# Substitutions in a minibinder against ribonuclease P protein component 2

The target was ribonuclease P protein component 2.

Target sequence: MMDKIKTLPSSYREKKRYIIFKIISDEPVSFEELVKAVWRSSINLLGILGVAKTNLRVFPELYDAKKKIFVVRCLPKDVELIRLSVALITEINKKSVCIYSLGVAGTLKSVKTKYYL

Starting binder sequence: DDDEEKLVKISKKYVKLSKIVNAFAKKHGASDKQIVKMHKKVRDYAIENPDEEDDEEEVIEILQEVIKNQ

Computed backbone of the complex, before any changes:
């Protein structure tokens, strides 16, 4: 009993959600430009404190400029607000873009298997 | 807060309608510029109509207009 309480099973670890997005644009978008736009839009929608509570992360190693996909992590409760904040991005460095969600997964393994084959 | 629930509805609505846009764009060979314009219009529609449930025909009309104006 006491050992189980001190050694938390994986179901008690902080749950995370990974949102996979597709970028449509007729001009290239660098990862640096993308990350700045995602953070700026999220802060505009949720405020600085709101974004901090989401545990937002954008993964540089999963940015695929050829497939035009990228991955964002947040807490399960915040998936829809983060999805919307990203969808509201219509322009990056004066380039017209649209960004929409391809799906949501509970692990990076699932993301890589489904979208990065 | 009260506005958060509305934003969640808009998000879910746009995710649903994005699938319609993407299928339509693929079927009609839409250019990237057309796809961006389609998504922008459908996102605006979702913001204005978060509670509409039976609106696929209205969305298709929006998308057809984008194709015609090119």
């Amino acid at each position: 009993m006491m050992d189980k309480i001190k050694t938390l099973p994986s179901s008690y670890r902080e749950k995370k959600r990974y949102i996979i997005f597709k970028i449509i644009s007729d001009e290239p978008v660098s990862f640096e430009e993308l990350v700045k736009a995602v953070w700026r839009s999220s802060i505009n929608l949720l405020g600085i404190l709101g974004v901090a509570k989401t545990n937002l992360r954008v993964f540089p190693e999963l940015y695929d400029a050829k497939k035009k996909i990228f991955v964002v992590r947040c807490l399960p409760k915040d998936v829809e607000l983060i999805r919307l904040s990203v969808a509201l991005i219509t322009e990056i460095n004066k380039k017209s873009v649209c960004i929409y969600s391809l799906g949501v997964a509970g692990t990076l393994k699932s993301v890589k298997t489904k979208y990065y084959l | 807060d009260d506005d958060e629930e509305k934003l969640v509805k808009i998000s879910k609505k746009y995710v649903k309608l994005s699938k319609i846009v993407n299928a339509f764009a693929k079927k009609h060979g839409a250019s990237d510029k057309q796809i961006v314009k389609m998504h922008k219009k459908v996102r605006d529609y979702a913001i204005e109509n978060p509670d509409e449930e039976d609106d696929e025909e209205e969305v298709i009309e929006i998308l057809q207009e984008v194709i015609k104006n090119q």

All structures and binding effects described here were predicted computationally and are not experimental observations.

1. In the His39 to Tyr variant, predicted binding was far weaker than in the running best, at that point the starting design. His39, in the binder's second helix, had rested against target Cys98 and Tyr100, whereas the variant could not be placed reliably on the target. The larger tyrosine ring may not have fitted against this strand.

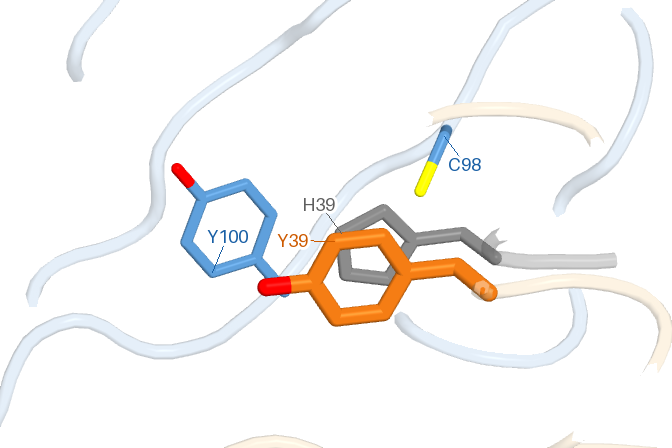
Binder His39 to Tyr beside target Cys98 and Tyr100, with the old side chain gray, the new one orange and target residues blue. These views use one predicted model apiece and draw its polar contacts as dashes; some don't hold up in repeat predictions, and the text doesn't count them.

2. Changing Ser11 to Pro made the binder engage the target far less well in the model. Ser11, in the first helix, had hydrogen-bonded to both the backbone and the side chain of target Glu80. With proline, no dependable binding arrangement emerged. Proline cannot donate hydrogen bonds and tends to distort helices, and either property could have contributed.

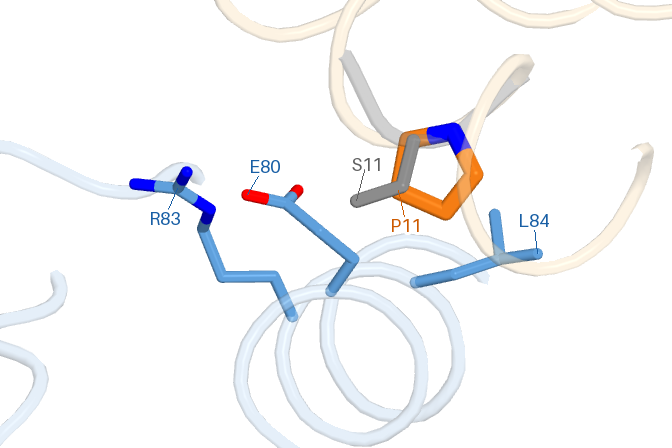
Binder Ser11 to Pro, superimposed on the earlier pose, with target Glu80, Arg83 and Leu84.

3. Following Lys33 to Glu, predicted binding was greatly reduced. Both residues only grazed target Asp26 from the second helix, so direct contacts did not explain the loss. Replacing a positive charge with a negative one near this aspartate may have introduced repulsion.

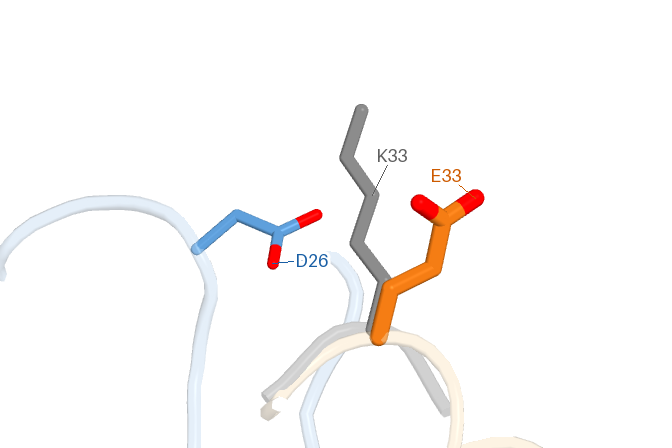
Binder Lys33 to Glu beside target Asp26.

4. The computed effect of Arg43 to Glu was much weaker binding. Arg43, further along the second helix, had lain against target Leu88, and the variant's position on the target was uncertain. Glutamate is shorter and oppositely charged, so it may have lacked the reach or the polar chemistry needed here.

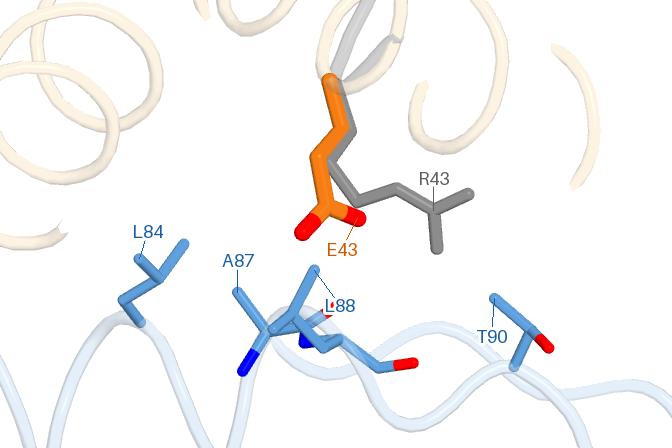
Binder Arg43 to Glu, superimposed on the earlier pose, with target Leu84, Ala87, Leu88 and Thr90.

5. The Val36 to Leu variant was predicted to bind about as strongly as the running best. Leucine, in the second helix, kept valine's contacts with target Ile24, Val97 and Cys98. Elsewhere, binder Tyr14 and Ser18 reached target Tyr100 and binder His39 reached Ile24, while binder Asp32 left Ile24 and Arg43 left Leu88. The extra bulk apparently redistributed contacts without net benefit, and valine was retained.

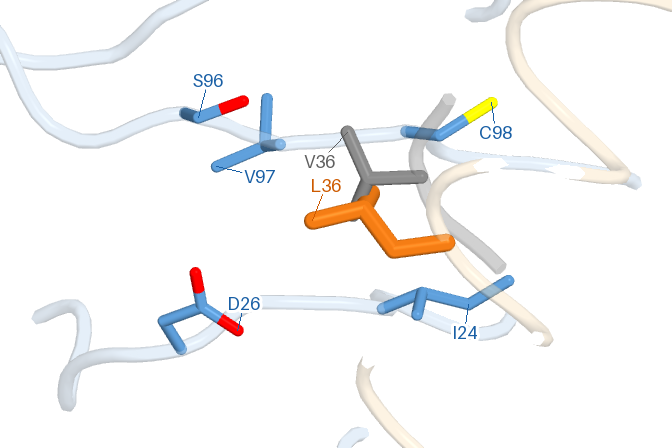
Binder Val36 to Leu with target Ile24, Val97 and Cys98.

6. Changing Asp32 to Glu made little difference to modelled binding. The longer side chain, also in the second helix, stayed against target Ile24 and added a salt bridge to Lys68. Exposed ion pairs often contribute little because water competes for both charges, which may explain the result. Aspartate was kept.

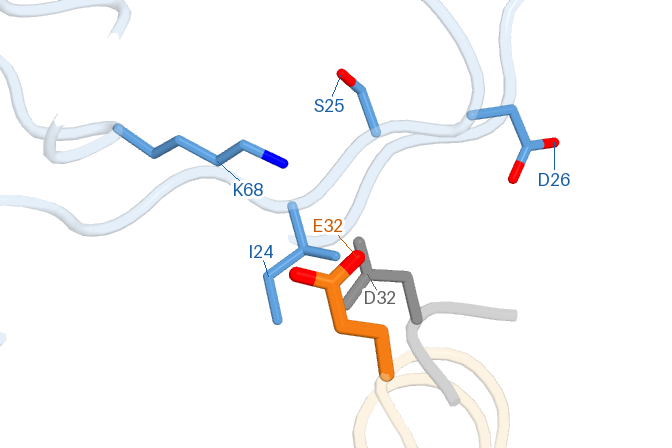
Binder Asp32 to Glu with target Ile24 and Lys68.

7. After Arg43 to Ser, computed binding fell sharply. Whereas arginine had reached target Leu88, the serine variant had no well-defined placement. Since a neutral residue fared badly too, the earlier loss with glutamate probably reflected more than an unwelcome negative charge. Arginine's length, its positively charged tip, or both seemed to matter.

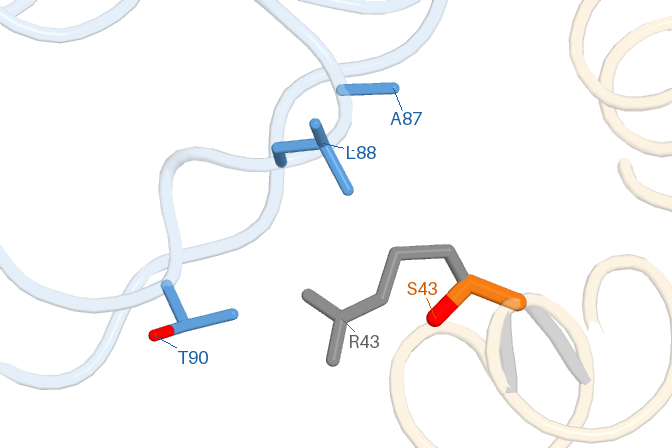
Binder Arg43 to Ser, superimposed on the earlier pose, with target Ala87, Leu88 and Thr90.

8. The predicted effect of Val15 to Asp was stronger binding. Valine, in the first helix, had offered only a nonpolar surface to target Arg83. Aspartate preserved the contact and added a salt bridge, suggesting that a small polar side chain was a better neighbour for this charged residue. The variant became the running best.

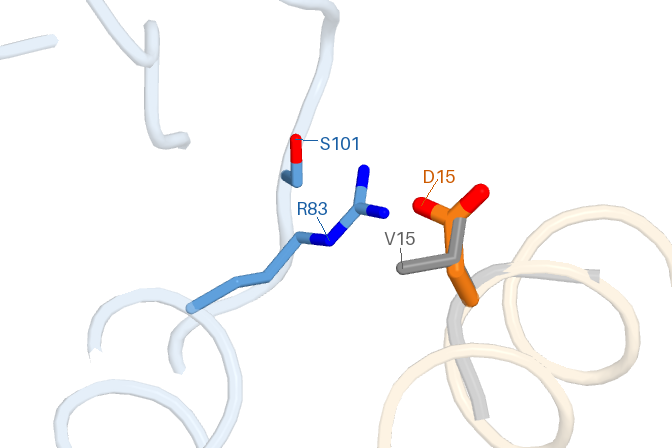
Binder Val15 to Asp with target Arg83 and Ser101.

9. In the Lys40 to His variant, modelled binding was stronger than in the running best. Lysine, in the second helix, had made no persistent contact with the target. Histidine settled against target Thr90 and hydrogen-bonded to the backbone of Val97, so its compact polar ring appeared well matched to this junction of loop and strand. His40 was carried forward together with Asp15.

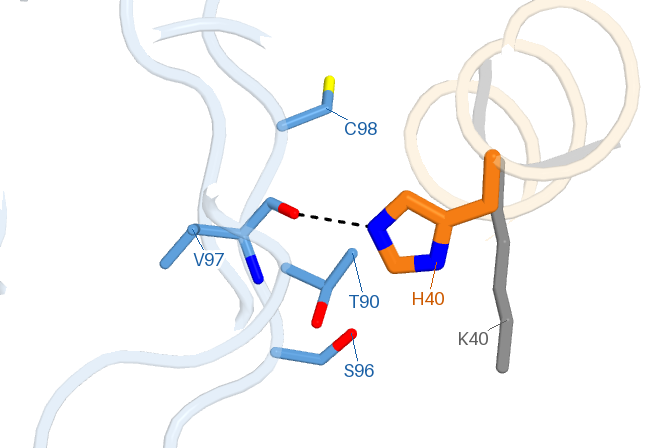
Binder Lys40 to His with target Thr90, Ser96, Val97 and Cys98.

10. With Val8 changed to Ile, the binder was expected to hold the target about equally well. Isoleucine kept valine's contact from the first helix to target Glu80 and extended it to Leu81. The site seemed to accommodate the extra carbon without profiting from it, and valine remained.

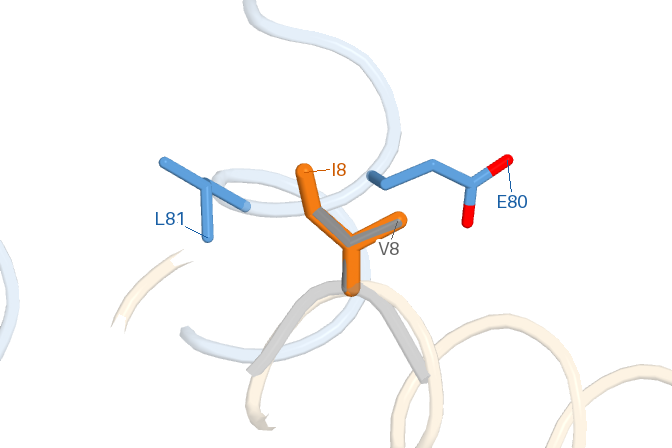
Binder Val8 to Ile with target Glu80 and Leu81.

11. Following Ser11 to Asn, predicted binding was severely reduced. Asparagine lay against target Leu84 and lost all of serine's interactions with Glu80. Contacts of binder Leu7 with target Leu45 and of binder Val36 with target Cys98 also disappeared. Together with the proline result, this suggested that the site required a small, precisely placed hydroxyl, for which a larger polar group was no substitute.

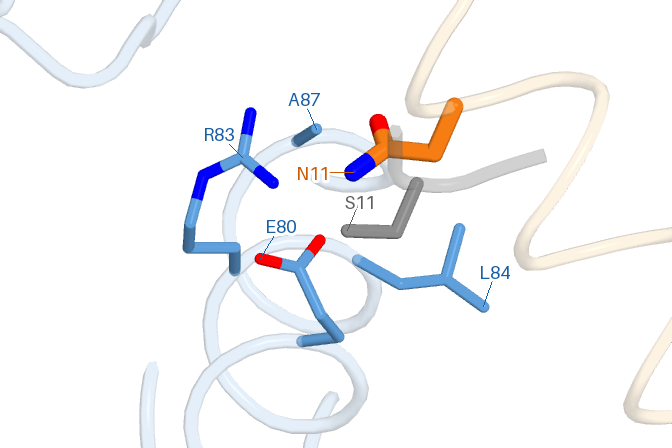
Binder Ser11 to Asn with target Glu80, Arg83, Leu84 and Ala87.

12. Glu4 to Asp left computed binding essentially unchanged. Glutamate, near the start of the first helix, had leaned on target Leu81, which the shorter aspartate only brushed. This peripheral contact probably contributed little, and the substitution was not adopted.

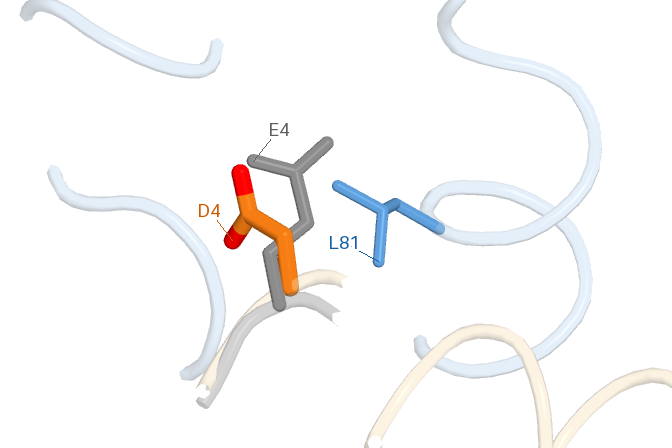
Binder Glu4 to Asp beside target Leu81.

13. In the Val36 to Ala variant, predicted binding was comparable to that of the running best, and valine was again retained. Valine had by now touched target Ile24, Ser96, Val97 and Cys98, of which alanine kept only Cys98. Binder His40 lost its hydrogen bond to Val97 but gained contact with Cys98, while binder Val8 reached target Leu81 and binder Arg43 reached Ala87. As with leucine, small adjustments elsewhere appeared to compensate for the change in size.

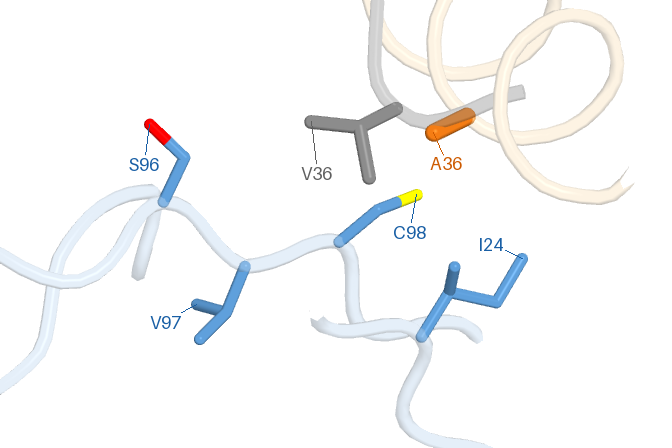
Binder Val36 to Ala with target Ile24, Ser96, Val97 and Cys98.

14. Changing His40 to Phe made the modelled binding much poorer. Phenylalanine touched target Thr90 and Cys98 but lost the hydrogen bond to the Val97 backbone, and binder Val36 also lost contact with Val97. Because the Ala36 variant had tolerated losing that bond, its absence was unlikely to be the whole cause. A larger, wholly nonpolar ring may also have sat badly against the polar backbone.

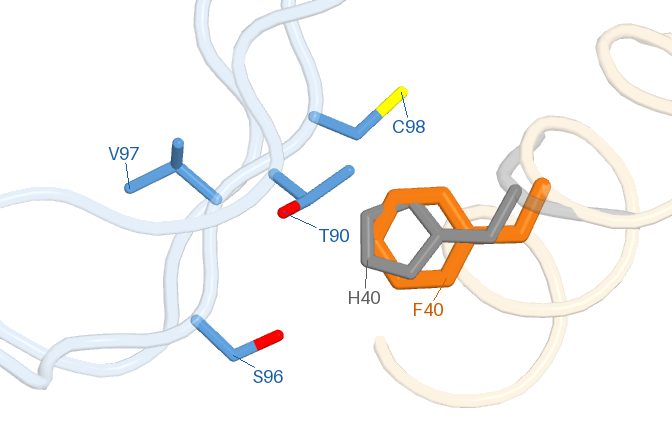
Binder His40 to Phe with target Thr90, Val97 and Cys98.

15. After Leu7 to Arg, predicted binding was virtually unaltered. Leucine, in the first helix, had contacted target Leu45, Leu81 and Leu84. Arginine maintained these contacts and added a hydrogen bond to the Leu45 backbone. Its hydrocarbon stem presumably stood in for leucine, while the new bond may only have offset the cost of placing a charge beside this hydrophobic patch. Leucine was kept.

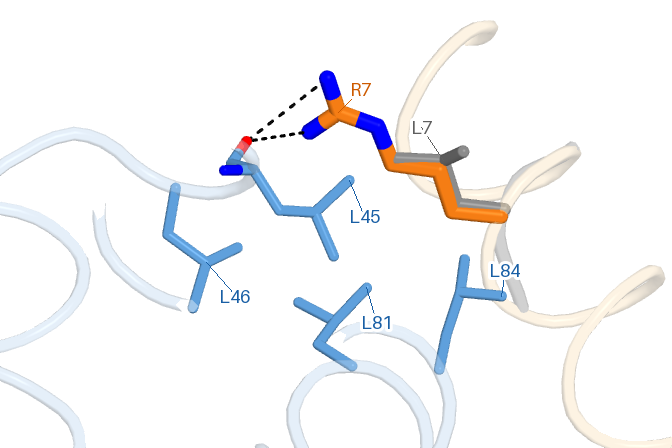
Binder Leu7 to Arg with target Leu45, Leu81 and Leu84.

16. The expected effect of Val8 to Leu was weaker binding. Leucine touched target Leu81 but gave up the contact with Glu80 that valine and isoleucine had both made. Those residues branch closer to the backbone, a shape that may have fitted better against Glu80.

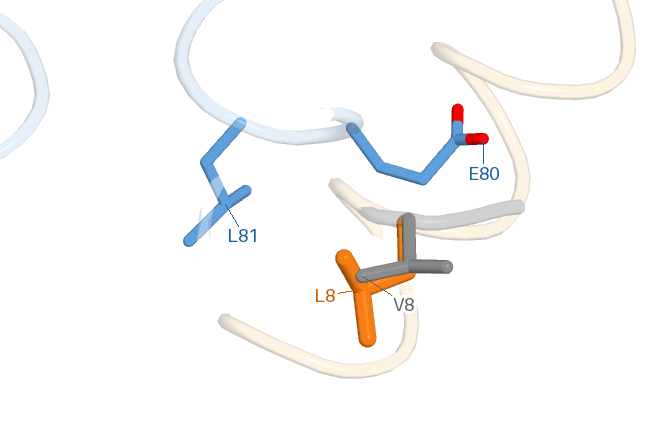
Binder Val8 to Leu with target Glu80 and Leu81.

17. The Asp15 to Asn variant was predicted to bind about as well as the running best and did not replace it. Asparagine stayed against target Arg83 without the salt bridge, while binder Arg43 gained a hydrogen bond to the backbone of target Leu88. Either polarity was sufficient at position 15 or the new bond compensated for the lost charge pair.

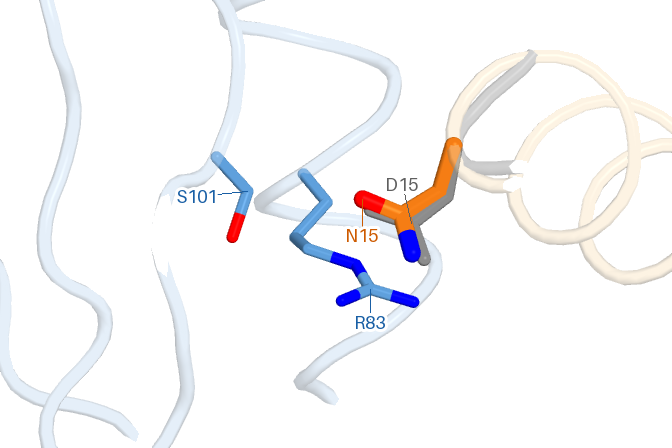
Binder Asp15 to Asn with target Arg83 and Ser101.

The best design overall combined Val15 to Asp with Lys40 to His. It was predicted to bind far better than the starting design, with a confidently modelled interface.

Final binder sequence: DDDEEKLVKISKKYDKLSKIVNAFAKKHGASDKQIVKMHHKVRDYAIENPDEEDDEEEVIEILQEVIKNQ

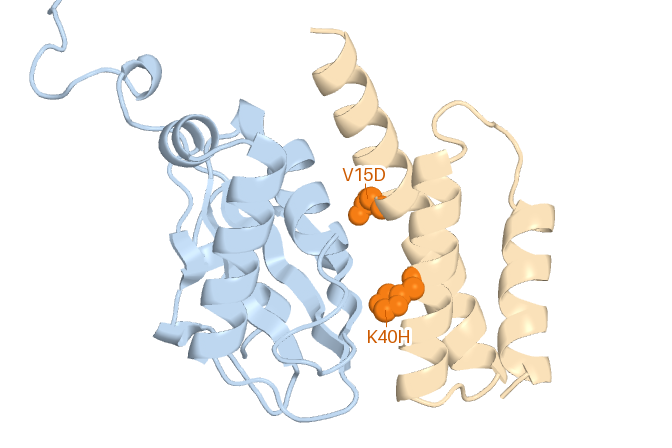
The final complex, with the target pale blue, the binder pale orange and the side chains that differ from the start as orange spheres.

On the binder's first helix, the predictions favored serine at position 11, hydrogen-bonded to target Glu80, and a small polar residue, aspartate or asparagine, at position 15 beside Arg83. They also favored valine or isoleucine at position 8 and a side chain with enough hydrocarbon at position 7 to cover the target's leucine patch.

On the second helix, they favored histidine at position 39 against target Cys98 and Tyr100, and histidine at position 40 against Thr90 and the Val97 backbone. Arginine was preferred at position 43, where it finally lay against target Leu88 and hydrogen-bonded to the Ala87 backbone, and lysine at position 33, beside Asp26. Position 36 accepted alanine, valine or leucine, and positions 4 and 32 accepted either acidic residue.

The predictions argued against larger aromatic rings at positions 39 and 40, proline or asparagine at 11, glutamate at 33, glutamate or serine at 43 and, less strongly, leucine at 8.